The target is the periplasmic oligopeptide-binding protein of Gammaproteobacteria.

Target sequence: MAIENASTDVSRYRAGDLDITNYALPPEQFVKLKKELPDQVFAARILSTYMYEINNKKAPFNDKRVRQALNYALDRNVITDKVLAQGQTPTYVFTPTYIAEGELIQQPAYSQEPMTKRNEEAIKLLEEAGFSKSNPLKFTILYNTNENHKKVAIAAASMWKANTKGLIDVKLENQEWKTYIASRRTGHYDLARAGWLADYNQATTFGNYFLSTSSNNTAKYASAEYDKAMAESYLATDAKGRAEAYAKAEAILAQDFAIVPIYNYVNPRLVKAYVGGYTAKDPQDHILLRNLYIIKH

Starting binder sequence: GLSEKEKDEVAEELYEEYLAEALNKILQALVENPKLRVKSLSYEVDGDFAIATVTMQNGEKLRISFDLEFYAER

All structures and effects on binding described here are computed, not measured.

## Candidate 1

F49P+K61R+D67S is predicted to impair binding severely relative to the starting design, which is the incumbent until a candidate improves on it. Originally, binder Phe49 in strand 2 rests on target Ala24, and binder Asp67 in strand 3 on target Tyr23. No reliable complex emerges for the candidate. Proline may disrupt strand 2, although its effect is not isolated.

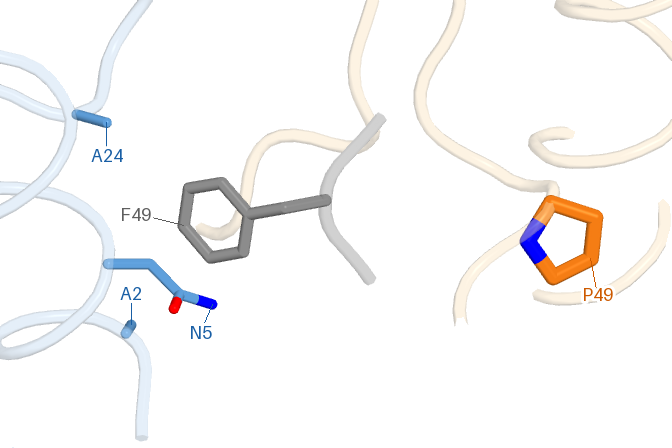
F49P overlaid on the incumbent's pose near target Ala2, Asn5 and Ala24, with the old side chain gray, the new one orange and target residues blue. Throughout, dashed lines are the polar contacts of just the one model drawn; the description keeps to bonds found in a majority of the models.

## Candidate 2

N33E+F66Y+D67Q is predicted to impair binding. The binder's loop residue Asn33 hydrogen-bonds to the backbone of target Leu289, Arg290 and Leu292. Glutamate, which lacks the amide donor, trades these bonds for a salt bridge to Arg290. The binder shifts, its Glu32 loses its own bridge to that arginine, and its residue 66 leaves target Leu289. The new charge pair apparently does not repay these losses.

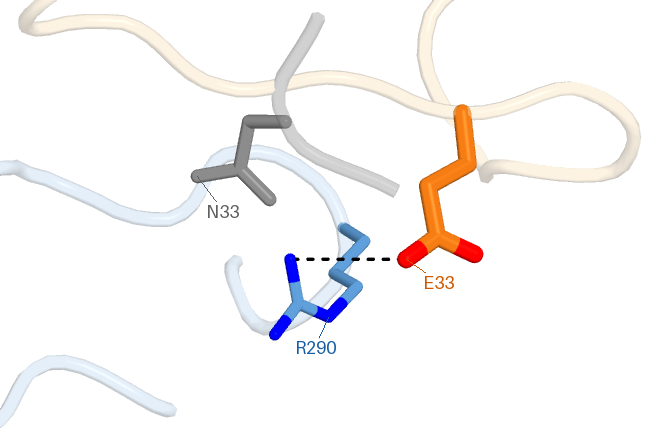
N33E beside target Arg290, with the incumbent overlaid on the new pose.

## Candidate 3

For Y18F+R63F, the prediction is greatly impaired binding, with no dependable placement of the binder. Phenylalanine lacks the hydroxyl through which binder Tyr18 bonds to target Arg185. It also removes the charge that pairs binder Arg63, in strand 3, with target Asp19. Either loss could contribute.

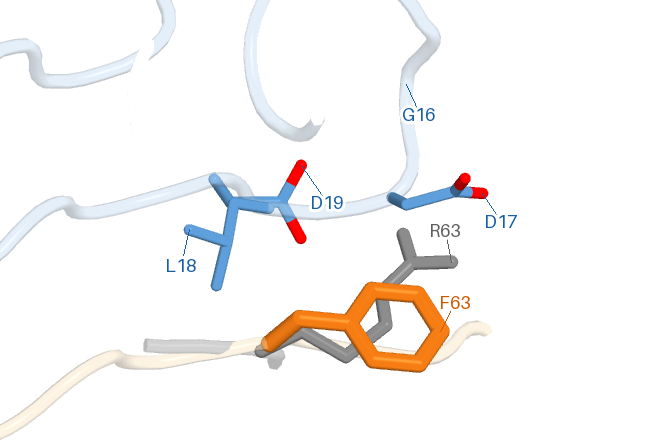
R63F with target Gly16, Asp17, Leu18 and Asp19.

## Candidate 4

I26V+A29Y is predicted to impair binding strongly. Both helix 1 positions originally touch target Leu289. In the shifted complex, binder Val26 has no stable partner, while Tyr29 reaches target Leu197, Asp285 and His286. Binder Asn33 loses its bonds to the target backbone, suggesting that the original arrangement cannot accommodate a large ring at position 29.

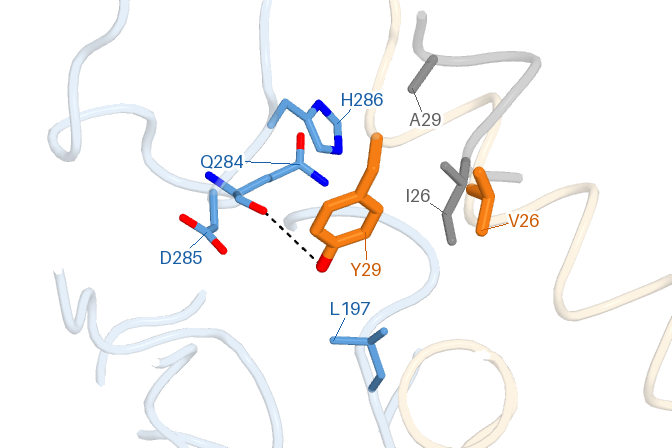
A29Y and I26V with target Leu197, Gln284, Asp285 and His286, the incumbent overlaid on the new pose.

## Candidate 5

K35W+E69Y+R74L greatly impairs predicted binding. Binder Lys35 lies against target Tyr293, and binder Glu69 in helix 2 bonds to target Asn144 and touches Trp177. Neither aromatic replacement keeps a lasting contact. The binder moves, and its terminal residue 74 exchanges target Arg184 and Trp196 for Leu197 and Tyr265. Which change drives the movement is unresolved.

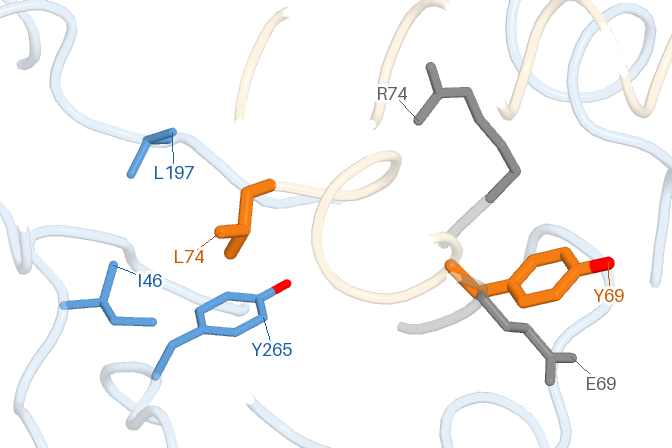
R74L and E69Y with target Ile46, Leu197 and Tyr265, the incumbent overlaid on the new pose.

## Candidate 6

L30I+E69L+E73V is predicted to impair binding. Binder Ile30 still meets target Leu289, and binder Leu69 still meets target Trp177. However, replacing the glutamates removes hydrogen bonds to target Asn144 and Tyr265 and a salt bridge to Arg193. Nonpolar packing, including that of binder Val73 along target Gly195 to Leu197, seems insufficient compensation in this partly polar region.

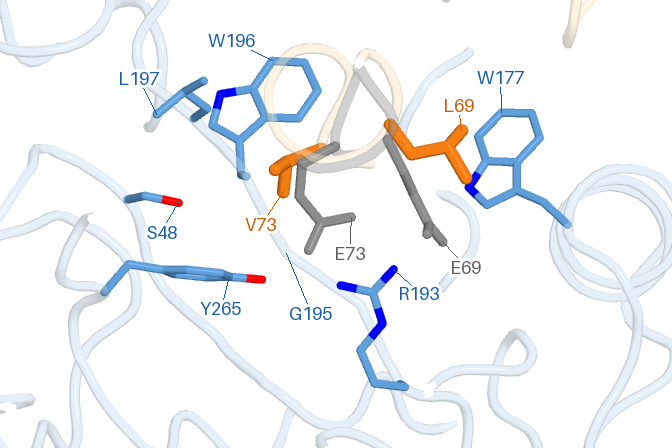
E73V and E69L among target Trp177, Arg193, Trp196, Leu197 and Tyr265.

## Candidate 7

With F49Q+S65F, predicted binding is impaired. Binder Ser65 in strand 3 hydrogen-bonds to target Asp9. Phenylalanine keeps the backbone pairing with target Ile20 and Asn22 and touches more surface, but cannot make that side-chain bond. Binder residue 49 also moves from target Ala24 to Ile3, and binder Tyr71 loses its bond to target Asn22. The lost polar contacts may outweigh the added packing.

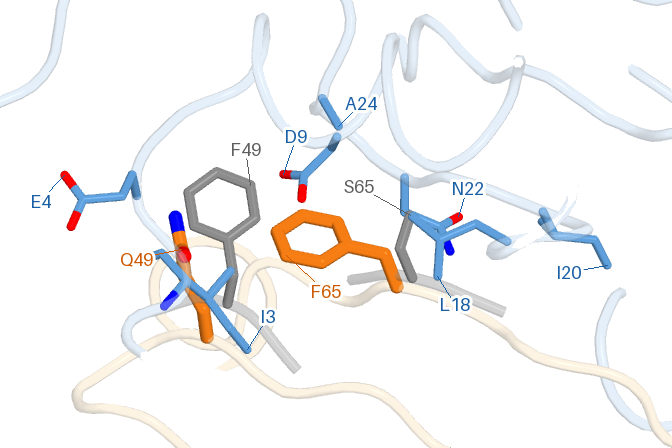
S65F and F49Q with target Ile3, Asp9, Leu18, Ile20, Asn22 and Ala24.

## Candidate 8

K25M+L62D+R74Y is predicted to impair binding sharply, and it yields no trustworthy complex. In the incumbent, Leu62 in strand 3 sits against target Asp19 and Ile294. Aspartate would put a negative charge beside an acid and a hydrophobic side chain. That is a plausible liability, though the changes in helix 1 and at the C-terminus may also matter.

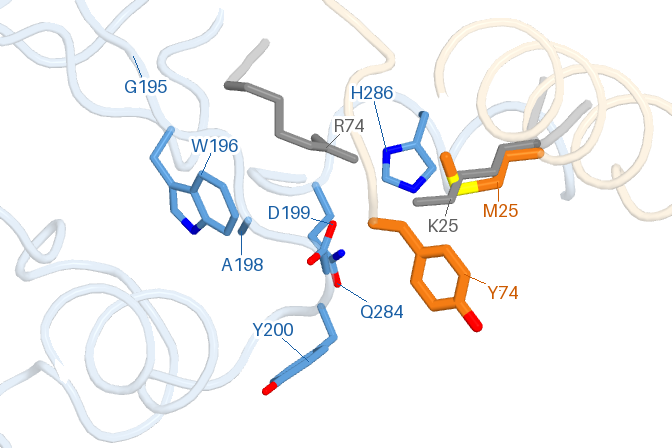
R74Y and K25M overlaid on the incumbent's pose near target Trp196, Asp199, Gln284 and His286.

## Candidate 9

Y15D+E60D+L62I is predicted to impair binding. Binder Tyr15 in helix 1 leans on target Trp177, whereas aspartate finds no consistent partner. Binder Asp60 and Ile62 both touch target Ile294, but the binder repositions and its Ala29 and Glu32 disengage from target Arg290. Loss of the aromatic contact may loosen the helix's hold.

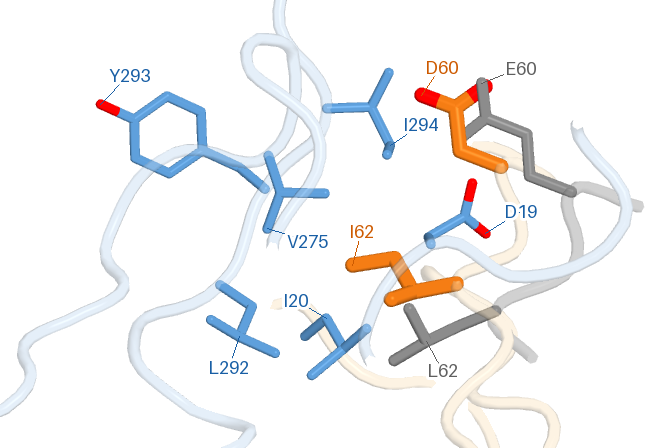
L62I and E60D near target Asp19, Ile20, Leu292 and Ile294.

## Candidate 10

I64M+F70L+E73S leaves predicted binding essentially unchanged and is not retained. Binder Met64 preserves the contact with target Ile20, and binder Leu70 those with target Tyr23, Ile46 and Tyr265. Binder Ser73 gives up the salt bridge to target Arg193, while binder Leu14 gains packing on target Ile181 and Arg185. The bridge therefore appears dispensable in this combination.

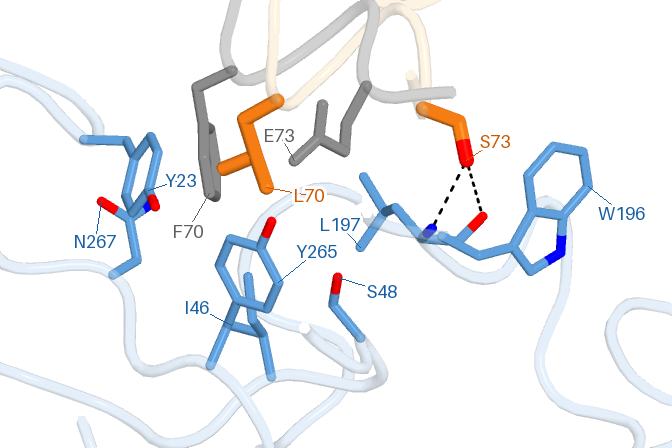
F70L and E73S with target Tyr23, Ile46, Trp196, Leu197 and Tyr265.

## Candidate 11

L62T+F66W+F70M is predicted to impair binding greatly, leaving the binder's position uncertain. Threonine offers less hydrophobic surface to target Ile294, and tryptophan may crowd the site where binder Phe66 meets target Asn22 and Leu289. Binder position 70 accepts leucine in candidate 10, making methionine a less obvious suspect.

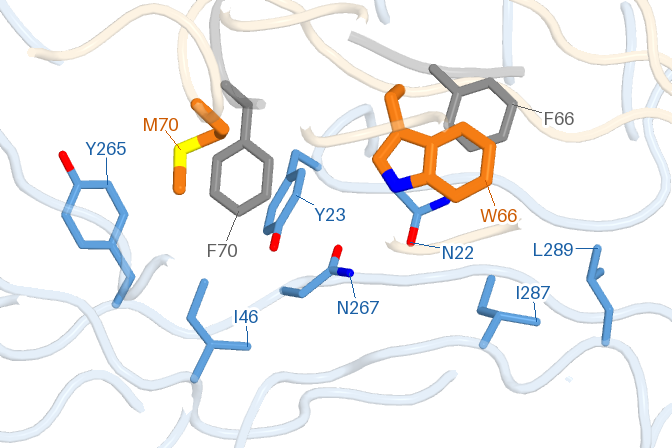
F70M and F66W among target Asn22, Tyr23, Tyr265 and Leu289.

## Candidate 12

K7F+I26P is predicted to improve binding, and this candidate becomes the incumbent. Early in helix 1, binder residue 7 moves from target Thr186 to Ala182, and binder Leu14 gains contact with target Ile181 and Arg185. Binder Pro26 only grazes target Leu289, where isoleucine had packed, and binder Tyr18 loses its bond to target Arg185. Better nonpolar packing along the target helix may explain the gain, but proline could also reshape helix 1, so neither change earns sole credit.

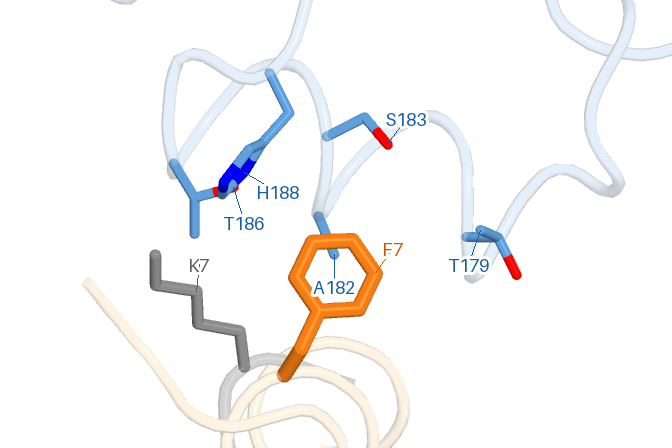
K7F beside target Thr179, Ala182, Ser183 and Thr186.

## Candidate 13

Adding Y18K+D67N+F70Y is predicted to improve binding further, and all three changes pass into the incumbent. Binder Lys18 keeps the contact with target Trp177 and adds Ile181, presumably through its aliphatic stem. Binder Asn67 gains a hydrogen bond to the backbone of target Tyr23, consistent with an amide supplying a donor that aspartate lacks. Binder Tyr70 stays against target Tyr23 and Tyr265 but leaves Ile46 and Asn267. The individual contributions cannot be separated.

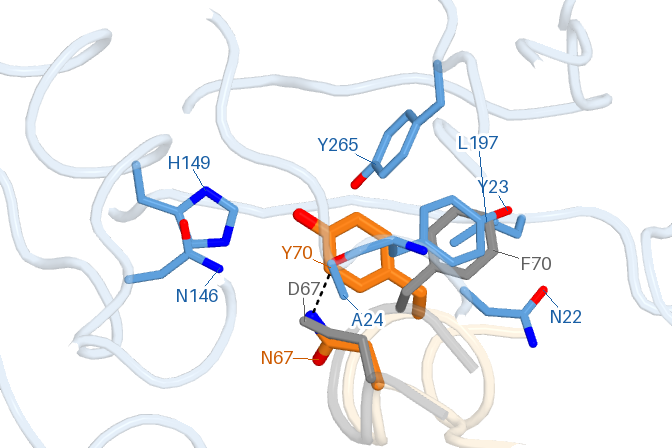
F70Y and D67N with target Asn22, Tyr23, Ala24 and Tyr265.

## Candidate 14

L14E+K35Y+D48Q makes no appreciable difference to predicted binding, so the incumbent stands. Binder residue 14 loses its packing on target Ile181, Ala182 and Arg185, and binder Phe7 loses contacts with the same helix. Conversely, binder Tyr35 touches target Asn291 as well as Tyr293, and binder Gln48 removes a negative charge close to target Glu176. The gains and losses may cancel.

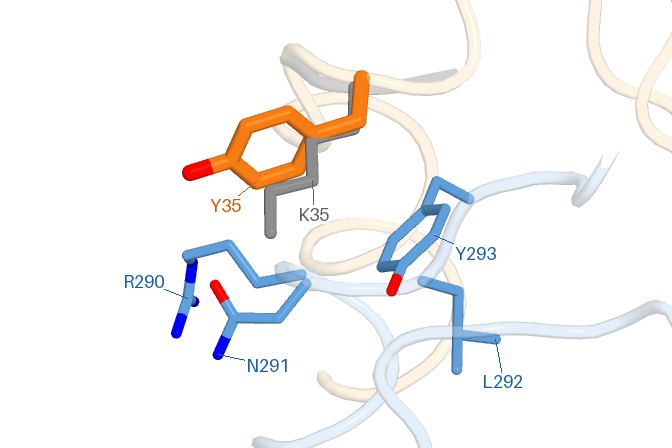
K35Y alongside target Arg290, Asn291, Leu292 and Tyr293.

## Candidate 15

L14K+L62K+I64M is predicted to impair binding severely, and no credible bound arrangement results. Binder Met64 and a charged residue 14 each occur in an earlier neutral candidate. Suspicion thus falls on binder Lys62, which would replace leucine against target Ile294, even though target Asp19 offers an opposite charge nearby.

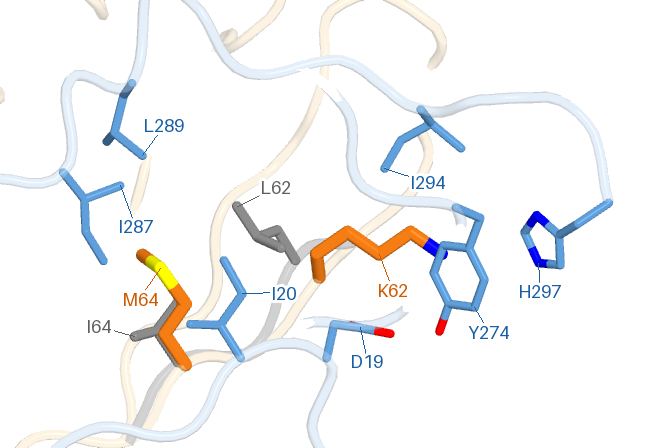
L62K and I64M near target Asp19, Ile20, Leu289 and Ile294.

## Candidate 16

D48Q+E60K is predicted to impair binding and is not kept. The binder's loop residue 48 sheds its charge near target Glu176, bonds to target Asn144 and touches Trp177. However, binder Lys60 has no persistent partner, binder Lys25 loses its backbone bond to target Asp199 and its packing on His286, and binder Phe49 leaves target Asp9. Because D48Q also occurs in neutral candidate 14, E60K may be responsible, but its contacts do not explain how.

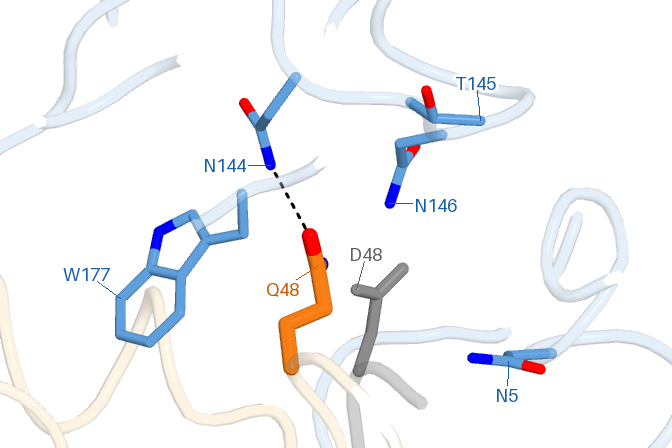
D48Q with target Asn144, Thr145, Asn146 and Trp177.

## Final design and target preferences

The best design is candidate 13, carrying K7F+Y18K+I26P+D67N+F70Y. Together these changes are predicted to improve binding greatly over the start, and the interface is modelled with confidence.

Final binder sequence: GLSEKEFDEVAEELYEEKLAEALNKPLQALVENPKLRVKSLSYEVDGDFAIATVTMQNGEKLRISFNLEYYAER

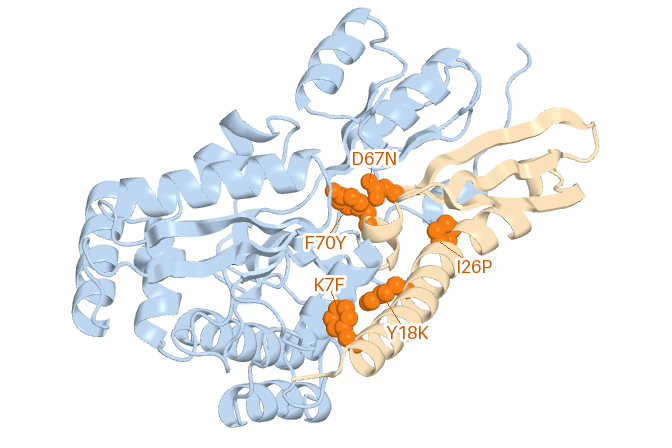
The final complex, with the target pale blue, the binder pale orange and the side chains of K7F+Y18K+I26P+D67N+F70Y as orange spheres.

The predictions favor a binder strand whose Arg63 and Ser65 pair, backbone to backbone, with target Asp19, Ile20 and Asn22. Side-chain preferences are inferences, since every change is tested in combination. Along this strand they point to leucine at 62 against target Ile294, a small hydrogen-bonding residue at 65 for target Asp9, phenylalanine at 66 for target Leu289, and asparagine at 67 for the backbone of target Tyr23.

In helix 1, the favored design lays the nonpolar surfaces of Phe7, Leu14, Tyr15 and Lys18 along the target helix from Trp177 to Arg185. Further on, the binder's compact Ala29, acidic Glu32 and amide-bearing Asn33 hold the region around target Arg290. In helix 2, the predictions favor Glu69 for target Asn144, His149 and Arg193, a ring or leucine at 70 for target Tyr23 and Tyr265, and Tyr71 for hydrogen bonds to target Asn22 and Asp285.

Candidates fare worse in the predictions when the binder has a polar or charged residue at 62, larger rings at 66, aromatic bulk at 29 or 65, or a replacement for Tyr15, Asn33, Phe49, Glu69 or Arg74. Overall, the predictions favor added packing that leaves the binder's position and its backbone pairing with the target intact.